The target was a YugN-like family protein, with the sequence: MYIENTGVEEVVADLSLLDEIMLKHDLVRAGQWDYERVTYDKKYVIKEGTYYLRVFGFTPDGDVDTRDAIIHLKKPVIGKHYYPHGVEYGEDEHFPEGLVKDCKATLKAVMEDLNQYIQK

The starting design was an 81-residue helical minibinder: GNLREYIEEYAKLVKEVIEKFGFDEFKNYLKHLESAKTAEDFELYMWSANMKLGKRMKSYPELREYFEKLREVMRRFEKSQ

The predicted pose of the binder on its target:
């Protein structure tokens, strides 16, 4: 499911800042898979299954491995992991209300921390 | 290019990967890619498929050619938006 109206999709910030703030809120950067892209995941292992709060990002300037890479974040999603075929994001998936509430609270806290550094 | 053209180009490469390597999870990504109705949904499953492909490359060096081709389609699509 998409998480709307968080402001996360408007974020443009340094990779090092994002790594620090995201990790503080349990969003771990996934292993590198593309020079230009990152993924931040918060994993939930609950009674109903395994879920991810997922935030993708990219750098238009070429290489995530640079210390000062500038990352543009994408709209956050929640997905359910199904072994072995992967993560499902569809609107017909059931996402527990407590999980969704925690994901939204996590993103709000991320934005509050980021806004201290993303001033005009 | 239009959304349908990008879906067809990306999906063709994913089909080739499935045929050559038999990765089960890519069959599910292919289904979602081909059924995408919006650029946003296409992008979501395109990114997810590419992430999975990247994880496989260490065990399957032959995938690097496909990964680079898929990444180039992703880049062209994203610039067109």
């Amino acid at each position: 499911m998409y998480i709307e109206n968080t402001g996360v999709e408007e974020v443009v910030a340094d990779l090092s800042l994002l790594d620090e703030i995201m990790l503080k809120h349990d969003l771990v950067r996934a292993g590198q898979w593309d020079y230009e892209r990152v993924t931040y995941d918060k994993k939930y292992v609950i009674k109903e299954g395994t879920y991810y709060l997922r935030v993708f990002g990219f750098t238009p300037d070429g290489d995530v491995d640079t210390r000062d890479a500038i990352i543009h974040l994408k709209k956050p999603v929640i997905g359910k992991h199904y072994y072995p075929h992967g993560v499902e994001y569809g609107e017909d998936e059931h996402f527990p209300e407590g999980l969704v509430k925690d994901c939204k609270a996590t993103l709000k806290a991320v934005m509050e921390d980021l806004n201290q550094y993303i001033q005009k | 290019g239009n959304l349908r053209e990008y879906i067809e180009e990306y999906a063709k490469l994913v089909k080739e990967v499935i045929e050559k390597f038999g990765f089960d999870e890519f069959k599910n990504y292919l289904k979602h890619l081909e059924s995408a109705k919006t650029a946003e949904d296409f992008e979501l499953y395109m990114w997810s498929a590419n992430m999975k492909l990247g994880k496989r490359m260490k065990s399957y060096p032959e995938l690097r050619e496909y990964f680079e081709k898929l990444r180039e389609v992703m880049r062209r699509f994203e610039k067109s938006q």

The site spanned target strands bearing R37, F56, V77 and H85 through E88, along with loop residues including Y2, W33, D34, K74 and Y89. Binder helix 3 lay across the middle, with helix 2 beside target H85 and E88 and helix 4 beside target D34 through R37. All structures and binding effects described here were computed, not measured. Each variant was compared with the baseline, the best design up to that point, initially the starting design.

## Variant 1: S48N

Binder S48, in helix 3, hydrogen-bonded to target Y89. Introducing S48N was predicted to leave binding intact, and the baseline was retained. Asparagine kept that bond, rested against the ring and reached the backbone of target V87. Binder Y45, however, lost its hold on Y89, so gains and losses may have cancelled.

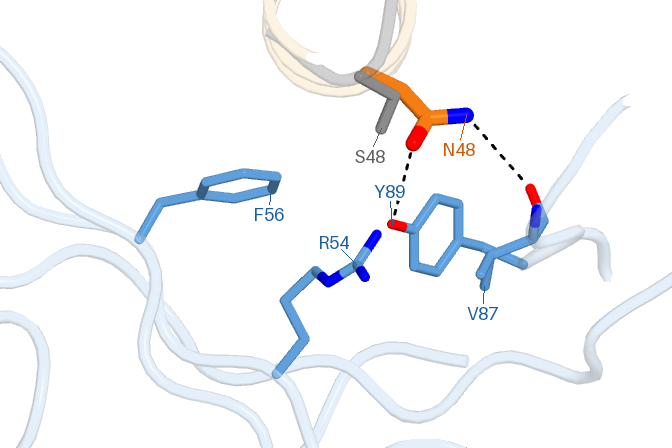
S48N near target V87 and Y89, with the old side chain gray, the new one orange and target residues blue. These views use one predicted model apiece and draw its polar contacts as dashes; the description keeps to bonds found in a majority of the models.

## Variant 2: R71K

Binder R71, in helix 4, lay against target D34 and Y35. The R71K change seemed to do nothing to modelled binding and was not kept. Lysine traded those contacts for a salt bridge with D34, suggesting that either positive side chain suited this acidic loop.

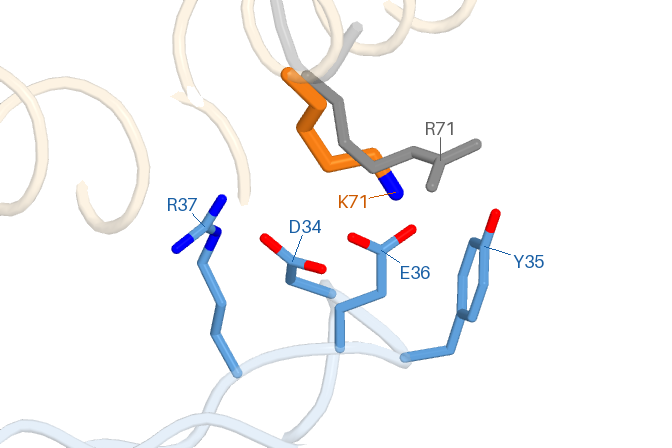
R71K beside target D34 and Y35.

## Variant 3: R75S

Further along helix 4, binder R75 formed a salt bridge with target E36. The predicted effect of R75S on binding was neutral, leaving the baseline unchanged. Serine only grazed target E36 and R37. The lost bridge probably contributed little, as is common for charge pairs exposed to water.

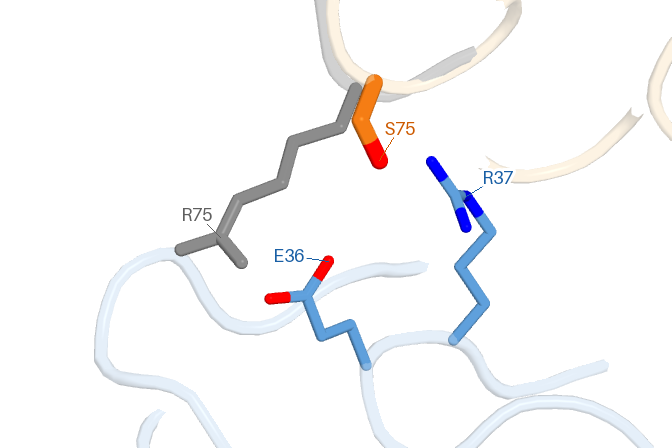
R75S beside target E36 and R37.

## Variant 4: S48Q

Glutamine next replaced binder S48, the hydrogen-bond partner of target Y89. The binder with S48Q matched the baseline in predicted binding and was set aside. Like asparagine, glutamine bonded to target Y89 and the V87 backbone. The position apparently had room for a longer polar group but gained little from it.

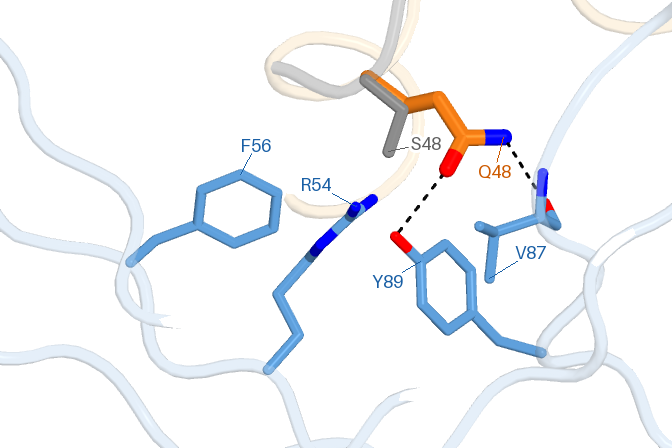
S48Q near target V87 and Y89.

## Variant 5: E25T

Binder E25, in helix 2, rested against target H85. Introducing E25T was expected to preserve binding, and the baseline stood. Threonine touched target P84 instead, which suggested that this contact did not depend on glutamate's length or charge.

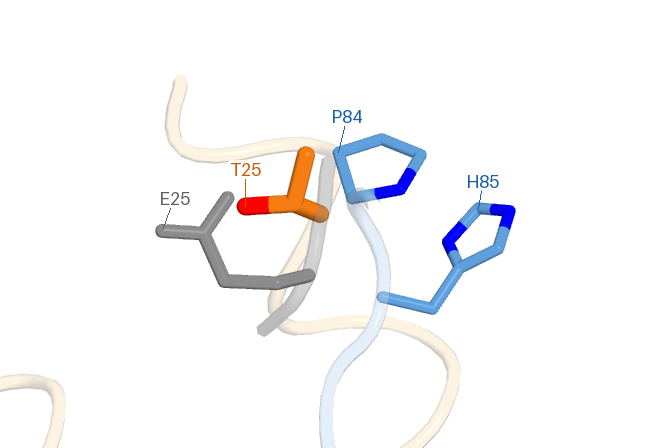
E25T beside target P84 and H85.

## Variant 6: W47T

Binder W47, in helix 3, covered target R37, F56, G57 and F58. The W47T change seemed to make little difference to computed binding and was not adopted. Threonine touched only target W33 and F56, while contacts shifted elsewhere, including a new salt bridge from binder E78 to target K74. The contacts did not clearly explain why losing so large a ring was tolerated.

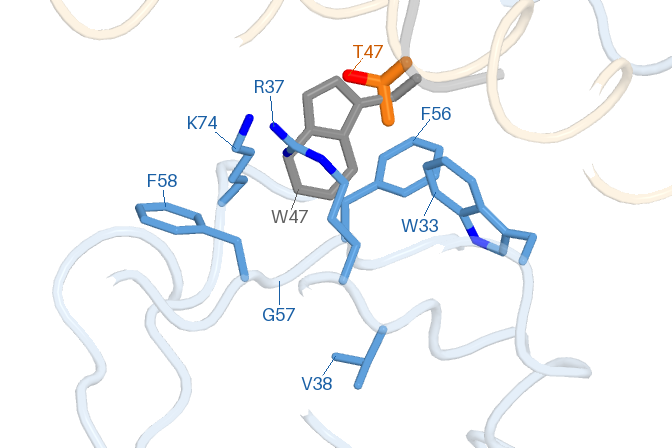
W47T among target W33, R37, F56, G57 and F58.

## Variant 7: G54L

Binder G54, in helix 3, made only glancing contact with target W33. The modelled effect of G54L was neutral, so glycine stayed. Leucine reached target W33 and D34, but binder M51 and F67 lost contact with W33. The new side chain may simply have displaced existing packing.

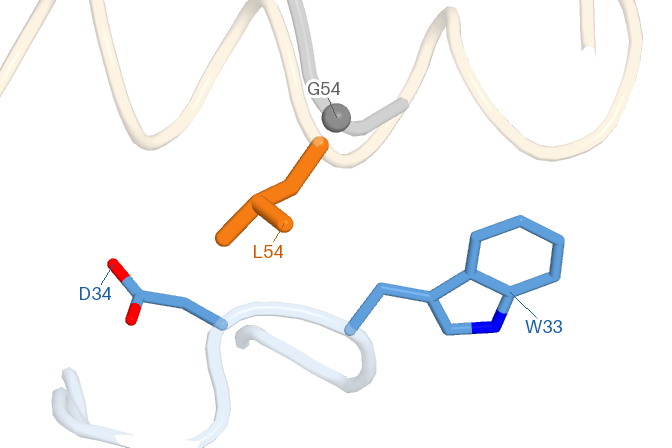
G54L beside target W33 and D34.

## Variant 8: L44I

Binder L44, in helix 3, sat among target Y2, F56, V77 and Y89. The binder with L44I was predicted to equal the baseline and did not replace it. Isoleucine lost F56 but kept the other neighbours, and its similar size and hydrophobicity presumably suited this largely aromatic pocket.

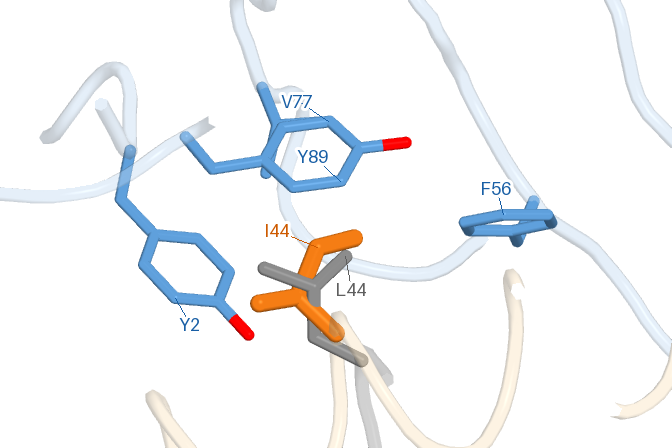
L44I among target Y2, F56, V77 and Y89.

## Variant 9: L44Q

The same leucine, enclosed by target Y2, F56, V77 and Y89, was then changed to glutamine. Introducing L44Q was predicted to lower binding sharply, and the variant was discarded. Glutamine touched the same residues as isoleucine had, so losing F56 was unlikely to be the cause. More probably, its polar amide gave up water without finding a hydrogen-bond partner in the pocket. Binder N28 and H32 also lost their bonds to target E88.

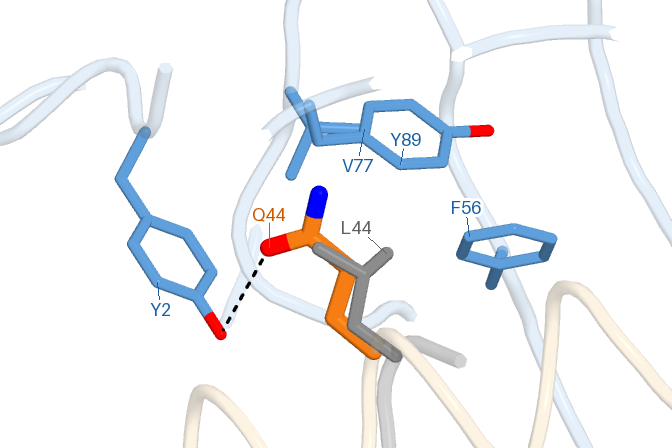
L44Q among target Y2, F56, V77 and Y89.

## Variant 10: E43R

Binder E43, in helix 3, formed a salt bridge with target K74. The E43R change seemed to leave predicted binding where it was, and glutamate was retained. Arginine put a positive charge near that lysine, but flexible side chains can ease repulsion by turning toward water. New contacts elsewhere, such as binder M51 with target F56, may also have compensated.

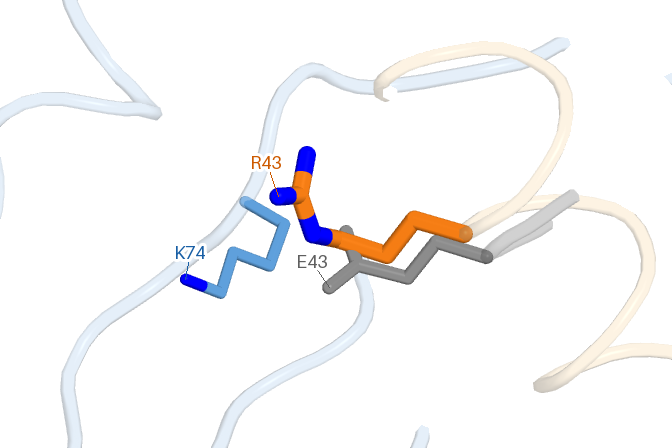
E43R beside target K74.

## Variant 11: K55F

Binder K55, in helix 3, had no stable contact with the target. The predicted effect of K55F on binding was positive, and this variant became the baseline. Phenylalanine settled against target G31 and W33. Glycine leaves the backbone accessible to a flat ring, and tryptophan offers a broad nonpolar face. Covering them probably outweighed the loss of contacts from binder N50 to target D34 and from binder F67 to W33.

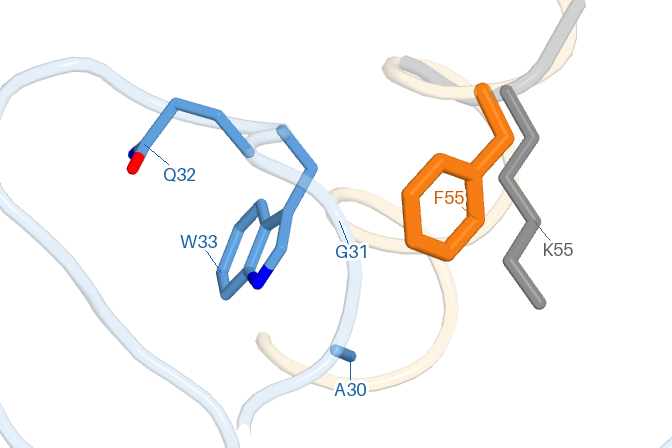
K55F beside target G31 and W33.

## Variant 12: N50M

In the new baseline, binder N50 in helix 3 only brushed target W33. The binder with N50M was predicted to outbind that baseline, and the substitution was carried forward with K55F. Methionine lay against W33, and binder F67 regained contact with the same ring. A flexible, nonpolar side chain probably suited the tryptophan better than a short amide that had already lost its bond to target D34.

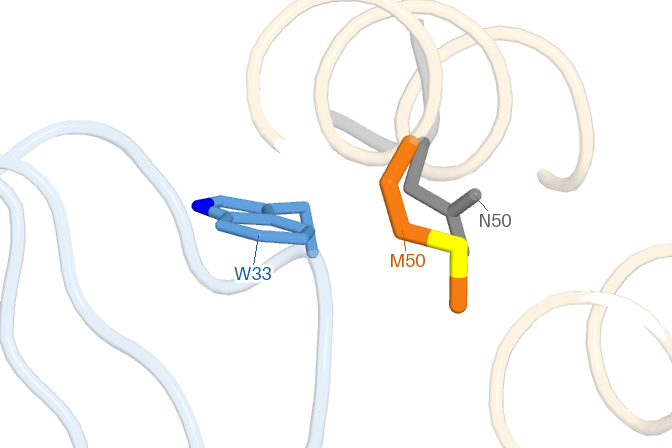
N50M beside target W33.

## Variant 13: Y29K

Binder Y29, in helix 2, lay loosely beside target H85, G86 and V87. Introducing Y29K was predicted to raise binding, so it joined K55F and N50M in the baseline. Lysine hydrogen-bonded to the backbone of target V87 and formed a salt bridge with target E88. Its long, positively charged side chain appeared well matched to a strand offering both backbone oxygen and a carboxylate. Nearby, binder K52 gained a bond to the target P84 backbone, while binder N28 lost its bond to E88.

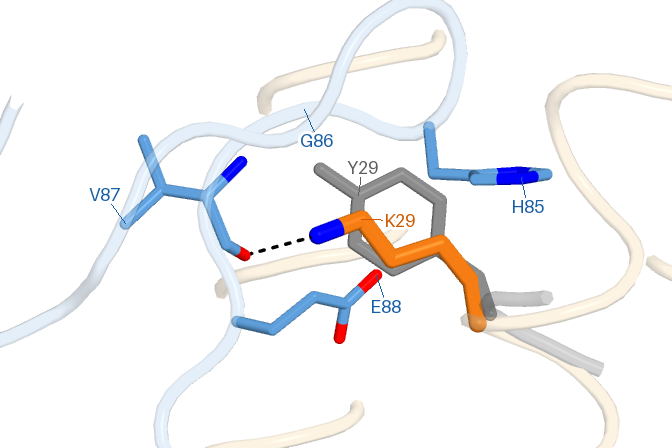
Y29K beside target H85, G86, V87 and E88.

## Variant 14: W47M

By now binder W47 touched target W33 and K74 as well as R37, F56, G57 and F58. The W47M change seemed to hurt modelled binding and was rejected. Methionine retained only F56, leaving much of the patch uncovered. Since threonine had been tolerated earlier, size alone could not explain this result. The tryptophan may have mattered more in this baseline, but threonine was not retested.

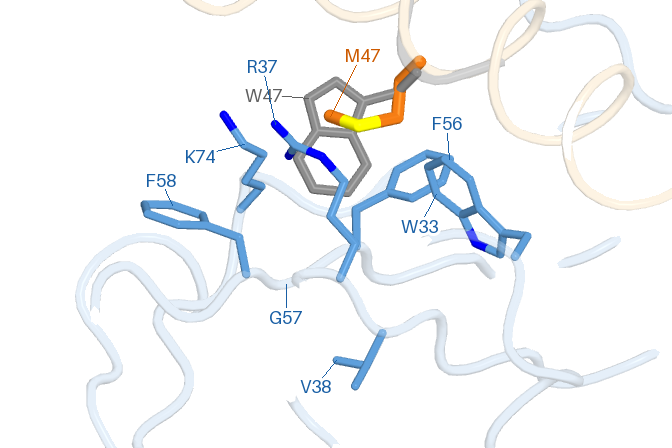
W47M among target W33, R37, F56, G57, F58 and K74.

## Variant 15: S48D

In this baseline, binder S48 rested against target Y89 without a hydrogen bond. The computed effect of S48D was neutral, and serine was kept. Aspartate bonded to Y89 and formed a salt bridge with target R54, but the bridge from binder K29 to target E88 disappeared. As with the amides tried here, added polar contacts brought no net gain, perhaps because others were lost.

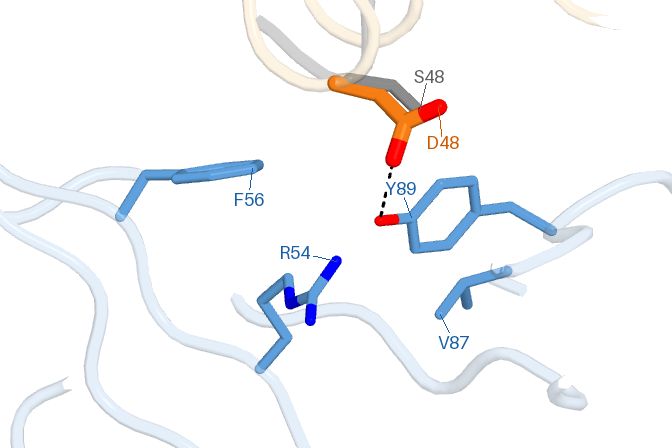
S48D near target R54 and Y89.

## Variant 16: E25D

Binder E25 now lay against target P84. The binder with E25D matched the baseline in predicted binding and was not taken further. Aspartate kept the P84 contact, although binder K52 no longer rested against target H85 and binder D41 lost its bonds to target Y2. As with threonine, a shorter polar residue appeared sufficient.

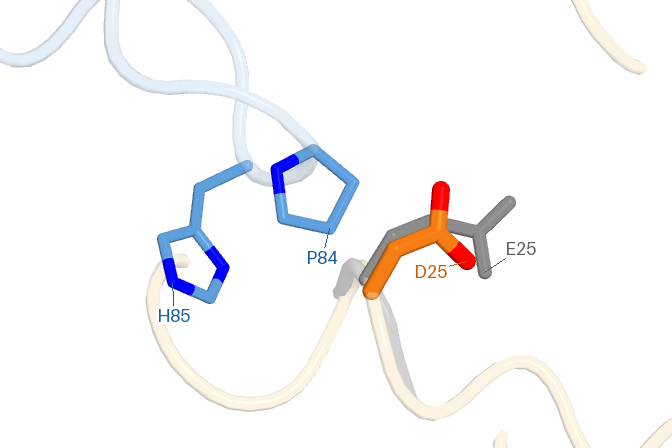
E25D beside target P84 and H85.

## Variant 17: E25L

Leucine was also tried in place of binder E25, next to target P84. Introducing E25L was predicted to lower binding, and glutamate remained. Leucine still touched P84, and the loss of packing between binder K52 and target H85 had also occurred with aspartate, so the contacts did not explain the drop. One possibility was that the position was partly exposed and better suited to polar residues.

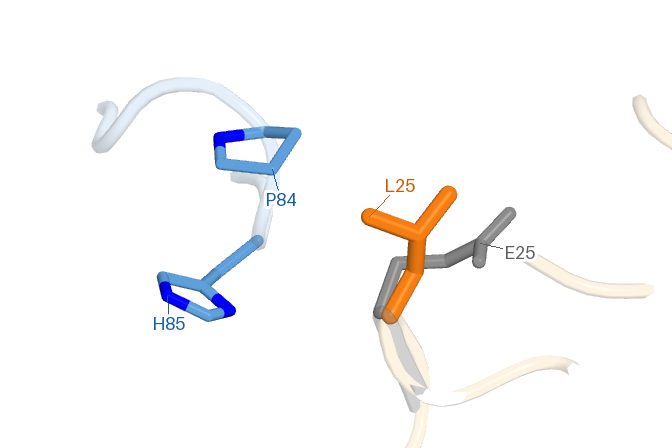
E25L beside target P84 and H85.

## What the predictions favored

The best design was variant 13, which combined Y29K, N50M and K55F. It was predicted to bind far better than the starting design, and its interface was modelled with confidence.

Its sequence was: GNLREYIEEYAKLVKEVIEKFGFDEFKNKLKHLESAKTAEDFELYMWSAMMKLGFRMKSYPELREYFEKLREVMRRFEKSQ

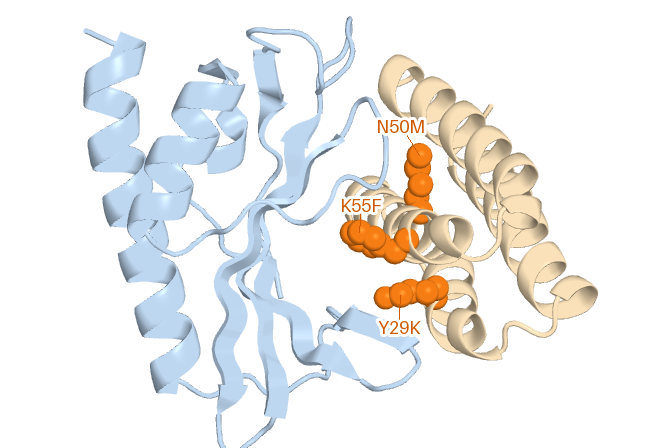
The final complex, with the target pale blue, the binder pale orange and side chains that differ from the start as orange spheres.

The predictions favored a nonpolar centre on binder helix 3. Position 44 called for a hydrophobic residue, leucine or isoleucine, against target Y2, V77 and Y89. Tryptophan at 47 covered the patch around target F56. Methionine at 50 and phenylalanine at 55 joined binder M51 and F67 around target W33, and both gains arose where the original residue had made little contact.

At the edge, the predictions favored lysine at binder position 29, within reach of target E88 and the V87 backbone, and a polar residue at 25. Position 48 accepted every polar side chain tried, and the substitutions at 43, 54, 71 and 75 changed little, so an extra contact or salt bridge was no assurance of stronger predicted binding. The choices to avoid were methionine at 47 in the final design, leucine at 25 and, above all, polar glutamine in the pocket at 44.